User: How does a small protein grip a surface where charged and hydrophobic side chains lie side by side? The target is a response regulatory domain-containing protein from an unclassified Halobacteriovorax, and the binder is a 64-residue minibinder.

Target: MKLDGTFDVRAKKLQDHNKTKIRSYQKRVVIVDDCPKMTNYLKPILESDYQLEVITFNDEYEAVDYITAYDVDLVIIDINLNDTNGMSVKRVIKSLSSADISYIFISQDVNYRSLVENSGDDFPAFIQKPVASAVLKKTVYNLLYRESYQNIV

Starting binder: MKKPPDKKSRHDALREFLKRLVKRFIDKYAKEGPNGEVVRFLEELFERVMEEIDREEEAEEKNQ

The predicted pose of the binder on its target:
Amino acid sequence: MKLDGTFDVRAKKLQDHNKTKIRSYQKRVVIVDDCPKMTNYLKPILESDYQLEVITFNDEYEAVDYITAYDVDLVIIDINLNDTNGMSVKRVIKSLSSADISYIFISQDVNYRSLVENSGDDFPAFIQKPVASAVLKKTVYNLLYRESYQNIV
Amino acid sequence: MKKPPDKKSRHDALREFLKRLVKRFIDKYAKEGPNGEVVRFLEELFERVMEEIDREEEAEEKNQ
Repeated sequence: MKLDGTFDVRAKKLQDHNKTKIRSYQKRVVIVDDCPKMTNYLKPILESDYQLEVITFNDEYEAVDYITAYDVDLVIIDINLNDTNGMSVKRVIKSLSSADISYIFISQDVNYRSLVENSGDDFPAFIQKPVASAVLKKTVYNLLYRESYQNIV
Repeated sequence: MKKPPDKKSRHDALREFLKRLVKRFIDKYAKEGPNGEVVRFLEELFERVMEEIDREEEAEEKNQ
């Protein structure tokens, strides 16, 4: 098994997606923002009102590593990260994972709303900063607790 | 902004992120021991995603 250290990472990604832990009824939410004040603000908002497991990252590379290794239901990500664009992060995750993950993008720049909402068939949400607690909660609820947004037909 | 980011600019940003991501993963996992299988897996994955990006860009240019 020691010779398989890196192989364990690959095997862990496959097994963790399939059977590794009994989750309670919680959904898993990842928050990605390079500003710790923002992740510290957003995390308790979601933990207080929902049965959510919330994990935060200030480093988008560590976030991708986590998201591709574990079952994640929702990613909340700032568009303006120091080293990258949050939309590039989403695009790479979609190439690396077949999981059905919902996305919320956050930005001060409202001009990104149209670009985000037209970025694919998965209908990601957009929230303009400053992030109001009620807006965040409503958006998260709509993405996590409605049946597939395509099932109405 | 004066104009929305065009599709070529977004593809270039995506390629740069992917390059940095692959470097970070190789650096992280290779430092835990010489694991050619993980490095090879990451390199193959990088090439596949880069080819996807190239095809998307090429298809968009034909539609212009």

Expert: It has to cover nonpolar patches while giving polar groups partners to replace water. The binder's first helix lies against target Y61, V64 and V92 and pairs with acidic D59, E62 and D65, while its second reaches target R91, S95 and L96. All structures and binding effects here are model predictions, so experiments might disagree. Each mutant is compared with the parent, the best design so far.

User: What does L14→A/F25→Y do to the binder?

Expert: Predicted affinity falls, and no reliable pose emerges. In the parent, L14 rests on target S88 and R91, and F25 on target V64 and D65. Alanine offers less surface, while tyrosine adds a hydroxyl that needs a partner.

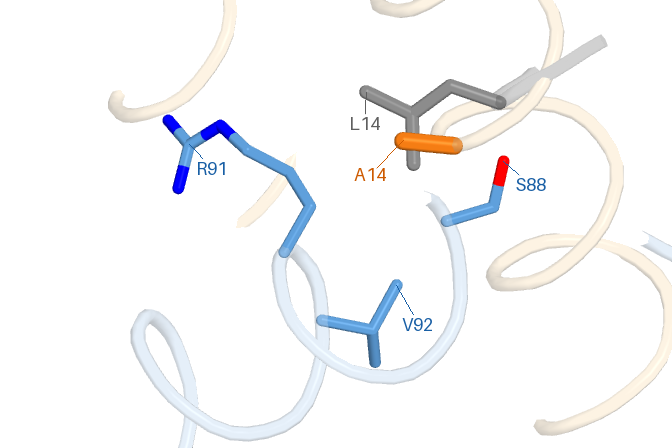
L14→A by target S88, R91 and V92, with the old side chain gray, the new orange and target residues blue. Here and below, any dashes link polar atoms that lie close in one sampled model; the description keeps to bonds found in a majority of the models.

User: And M1→F/F17→Y/E37→W?

Expert: Predicted affinity is far lower, and the binder's placement is uncertain. M1 and E37 contribute little contact, but F17 nestles among target Y61, V64, V89 and V92. Burying a hydroxyl there may be costly.

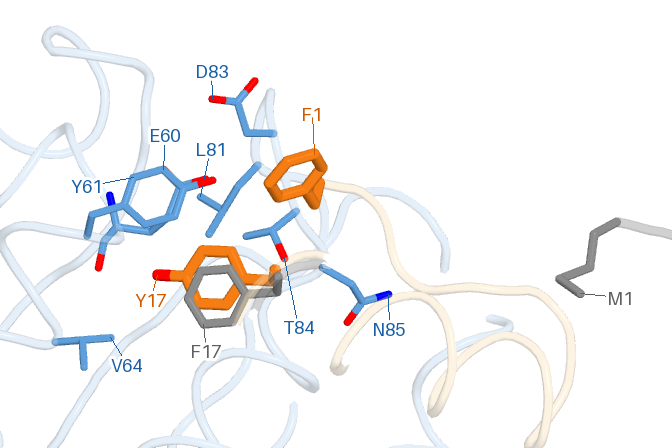
F17→Y and M1→F on the parent's pose, with target Y61, V64 and T84.

User: What about L14→W/L18→F/V38→A?

Expert: This is expected to reduce affinity. W14 retains leucine's partners and adds a backbone hydrogen bond to target S88, while F18 reaches beyond target V92 to S95 and L96. However, A38 loses target T6, and binder R24 and K28 lose their salt bridges to E62, perhaps because the larger rings shift the helix.

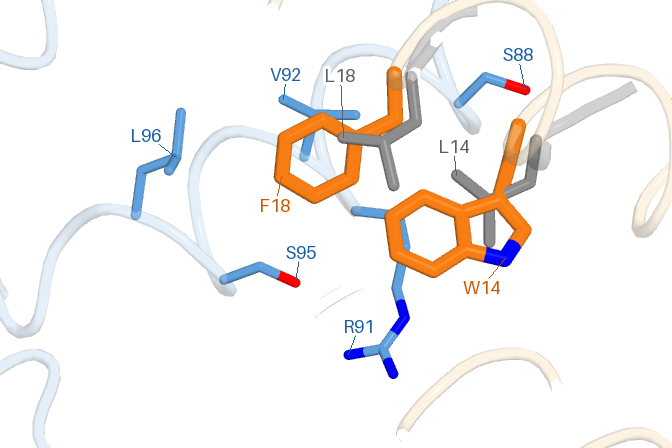
L14→W and L18→F by target S88, R91, V92, S95 and L96.

User: How does Y29→N/F41→R fare?

Expert: It is predicted to be deleterious. The shorter asparagine loses tyrosine's hydrogen bond to target D65, and position 41 has no lasting contact either way. The salt bridges to target E62 also disappear, suggesting that this end of the helix loosens.

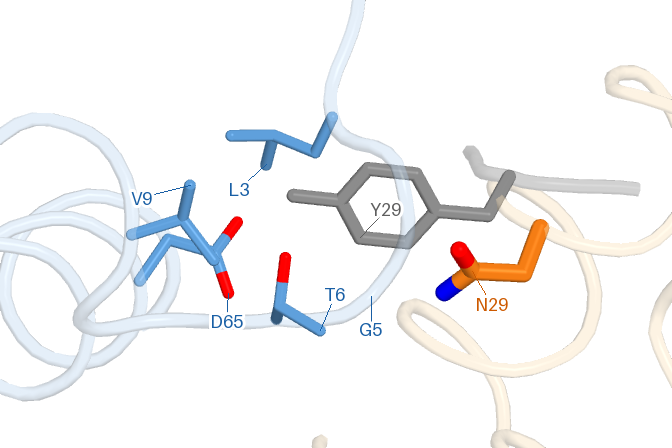
Y29→N near target T6 and D65.

User: Consider N35→W/F41→E/E52→I.

Expert: Predicted affinity falls sharply, with no dependable pose. Of these residues, only E52 engages the target, through a salt bridge to R91 and a hydrogen bond to S95. Isoleucine can make neither.

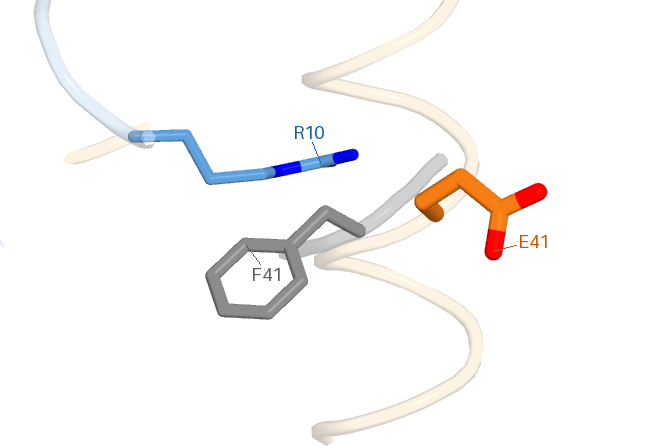
F41→E on the parent's pose, near target R10.

User: What happens with P5→Q/R10→I/K28→R?

Expert: Predicted affinity is much lower, and the arrangement is unresolved. In the parent, P5 touches target Y112, binder R10 touches target L115, and K28 pairs with target E62 and D65. Arginine keeps that positive charge, but the cause cannot be isolated.

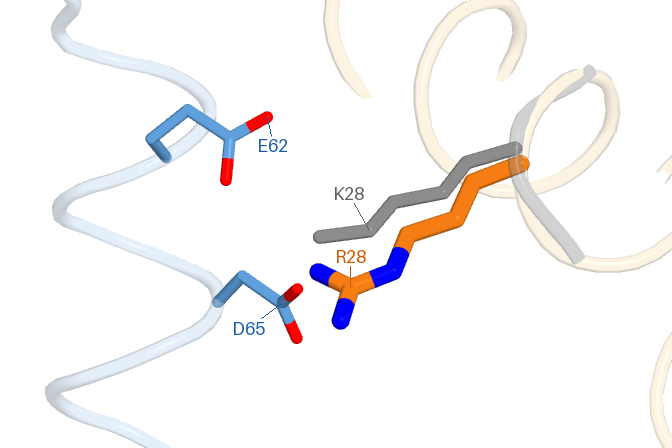
K28→R on the parent's pose, beside target E62 and D65.

User: And P5→G/Y29→F?

Expert: The pair is predicted to be strongly deleterious and gives no clear pose. Glycine removes the ring that meets target Y112 and makes the loop more flexible. Phenylalanine lacks the hydroxyl that bonds to target D65.

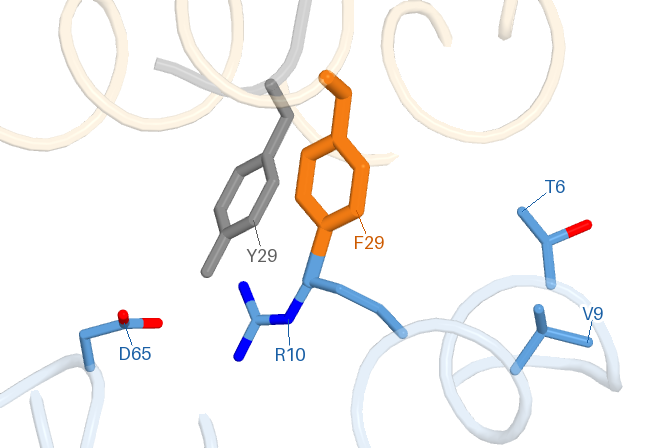
Y29→F near target T6, R10 and D65.

User: What about L18→F/Y29→F/E52→K?

Expert: Predicted affinity falls, without a trustworthy pose. Besides deleting that hydroxyl, this enlarges the residue against target V92 and turns target R91's acidic partner positive, which could cause repulsion.

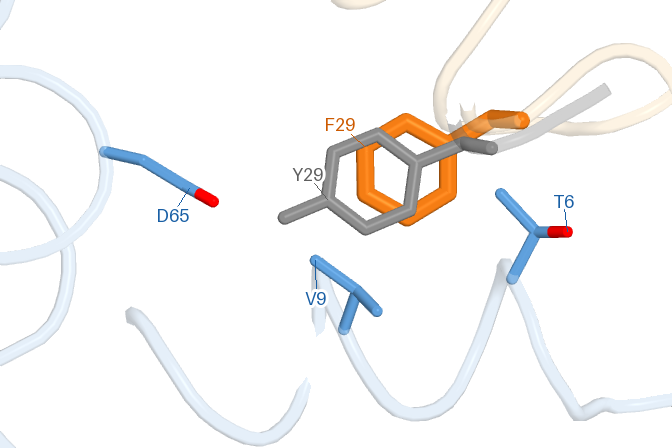
Y29→F on the parent's pose, with target T6, V9 and D65.

User: How about F17→W/R20→K/K28→A?

Expert: Predicted affinity is lower, and the binder sits differently. W17 leaves phenylalanine's pocket for target F7, R10 and L96. K20 meets target L96 in place of Y61 and the D83 backbone, and A28 forms no salt bridges. Tryptophan may be too large for the original pocket.

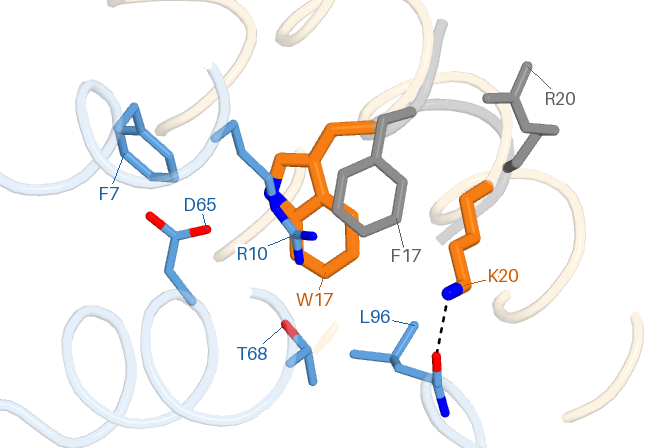
F17→W and R20→K by target F7, R10 and L96, with the parent overlaid on the new pose.

User: What does F17→H/F41→A do?

Expert: It is expected to reduce affinity greatly, leaving the pose in doubt. Histidine's smaller, polar ring probably suits the target's valines poorly. F41 has no steady target contact here, though trimming it could disturb the binder's own packing.

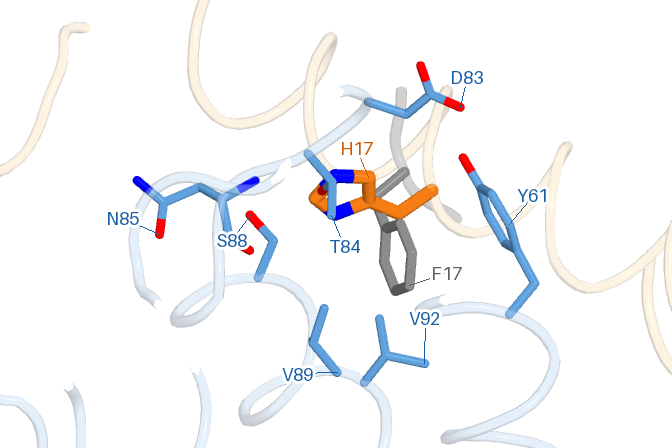
F17→H on the parent's pose, among target Y61, T84, V89 and V92.

User: And L18→Q/R24→K/E37→Q?

Expert: Predicted affinity falls steeply, and no pose is convincing. Glutamine makes the residue facing target V92 polar. Lysine keeps R24's charge but lacks the broad guanidinium group that bridges target D59 and E62 beside Y61.

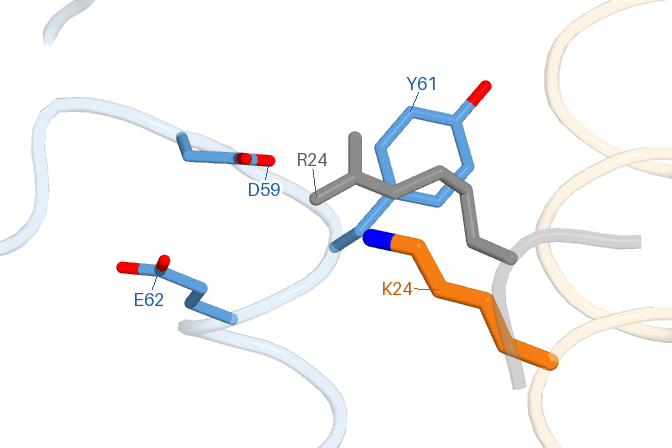
R24→K by target D59, Y61 and E62.

User: Consider F17→Y/V38→I/F41→W.

Expert: These swaps are predicted to be highly deleterious, with uncertain placement. V38, which touches target T6, grows, as does F41. Both mutants carrying Y17 fare badly, consistent with a pocket that disfavors the hydroxyl.

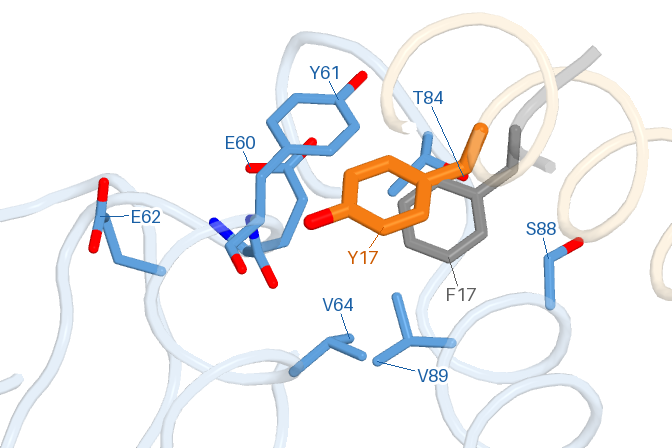
F17→Y on the parent's pose, among target E60, Y61, V64 and V89.

User: What about E37→Q/E56→L?

Expert: Predicted affinity is far lower, and the pose is unsettled. E37 has no stable partner, whereas E56 forms a salt bridge with target R91 that leucine cannot. Both swaps also remove negative charge.

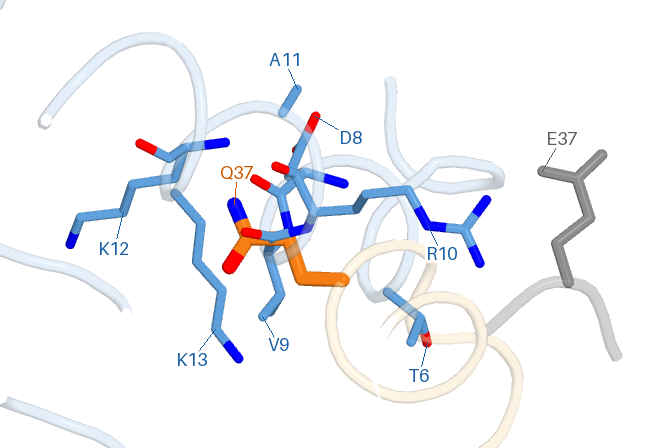
E37→Q on the parent's pose, near target R10, K12 and K13.

User: How does L21→H/V49→A/E52→R fare?

Expert: Predicted affinity falls, and the binder shifts position. H21 trades target Y61 and V64 for L3, and A49 loses target S95. R52 abandons target R91 and pairs with D65, but lies near the target's positive R10. Lost packing and reversed charge may both contribute.

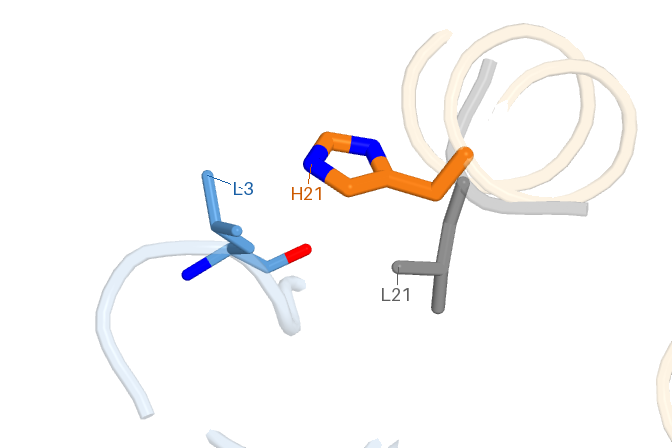
L21→H near target L3, with the parent overlaid on the new pose.

User: And P4→I/A13→M?

Expert: Predicted affinity rises, so this becomes the parent. P4 has no steady contact, but I4 lies against target N111 and Y112. A13 only grazes target S88, while the longer methionine reaches T84 and N85. Both add nonpolar contact where there was little, and either could explain the gain.

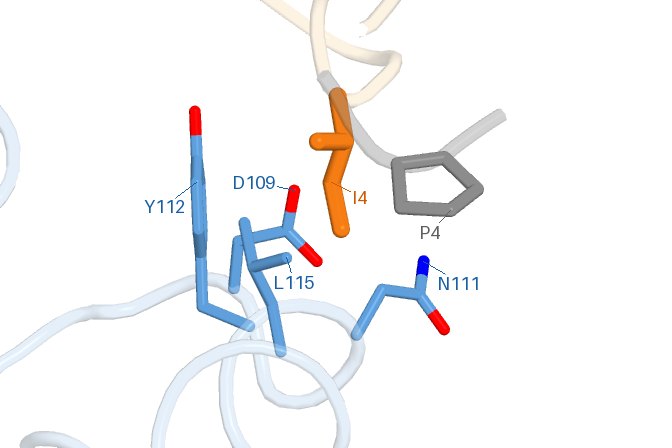
P4→I by target N111 and Y112, with the previous parent overlaid on the new pose.

User: What does Y29→M/I53→W do?

Expert: It is expected to reduce affinity substantially, and no firm pose results. Y29 now leans on target R10 and bonds to D65, a bond methionine cannot replace. Tryptophan adds bulk where I53 just brushes target R91.

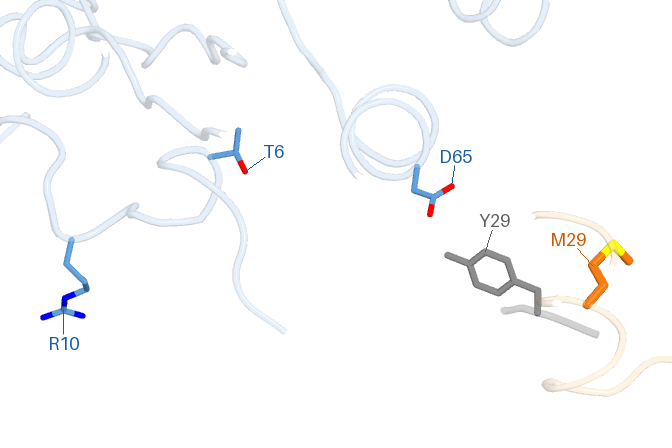
Y29→M near target T6, R10 and D65.

User: What about L14→S/N35→S/I53→W?

Expert: Predicted affinity is much higher, making this the new parent. S14 gives up leucine's contact with target R91 but hydrogen-bonds to S88 through both side chain and backbone. W53 covers target R91 and V92 and bonds to S95, perhaps using room that leucine vacates. Position 35 still has no steady contact.

Binder E57 replaces E52 as a salt-bridge partner of target R91, although binder R15 brings a like charge close. W53 thus fits in this setting, which casts suspicion on Y29→M in the previous mutant.

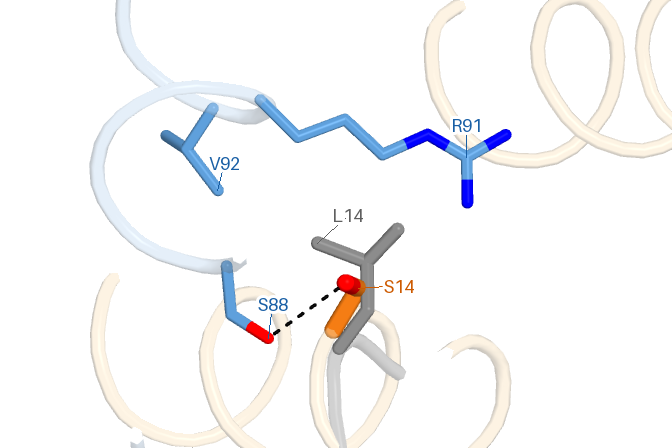
L14→S by target S88, R91 and V92.

User: And R10→Q/Y29→M/P34→A?

Expert: Predicted affinity falls markedly, so the parent stays. Q10 exchanges packing against target L115 for hydrogen bonds to N85 and S88, and position 34 stays out of steady contact. M29 loses target T6 and D65, while binder M13 loses T84 and R24 loses D59. New contacts, including binder H11 bonding to target R91, apparently do not compensate.

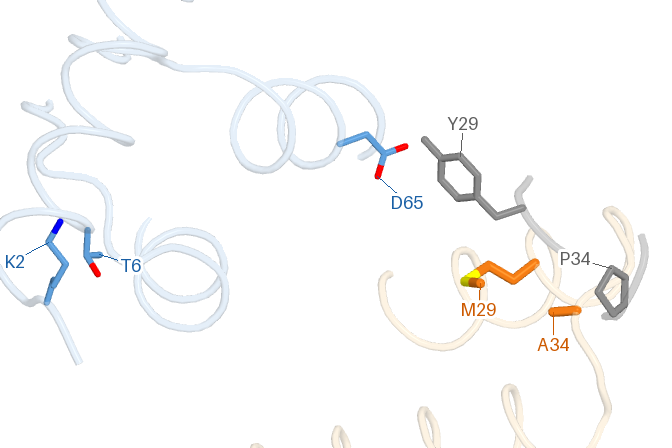
Y29→M and P34→A, with target K2, T6 and D65.

User: Which design is best overall?

Expert: The one carrying P4→I/A13→M/L14→S/N35→S/I53→W. Its predicted affinity is far higher than the starting binder's, and its interface is modelled with confidence.

Final binder: MKKIPDKKSRHDMSREFLKRLVKRFIDKYAKEGPSGEVVRFLEELFERVMEEWDREEEAEEKNQ

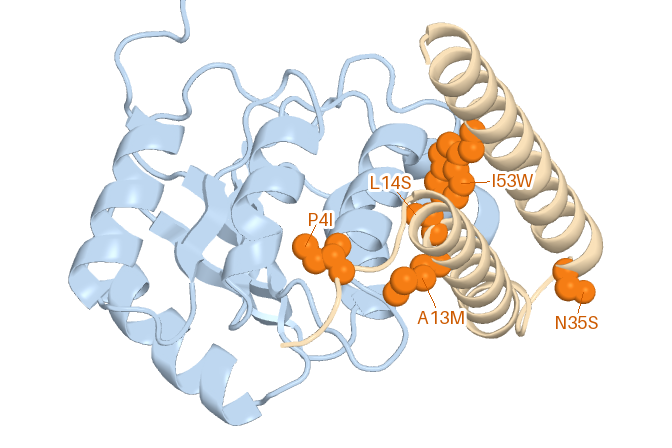
The final complex, with the target pale blue, the binder pale orange and changed side chains as orange spheres.

User: What does this target want from a binder?

Expert: The predictions favor a hydrophobic center, with binder F17 among target Y61, V64, V89 and V92, flanked by L18 and L21. Binder R24 and K28 supply positive charge to the target's D59, E62 and D65, while R20 bonds to the target's D83 backbone and Y29 donates a hydrogen bond to its D65.

Around target S88, R91 and S95, they favor small, polar S14 together with aromatic W53 and acidic E52, E56 and E57. Nonpolar I4 and M13 extend the interface to target Y112 and T84.

Since every mutant combines swaps, individual effects remain inferences. Still, the predictions argue against polar or larger rings at 17, polar residues at 18 or 21, losing tyrosine's hydroxyl at 29, and removing or reversing the negative charges facing target R91.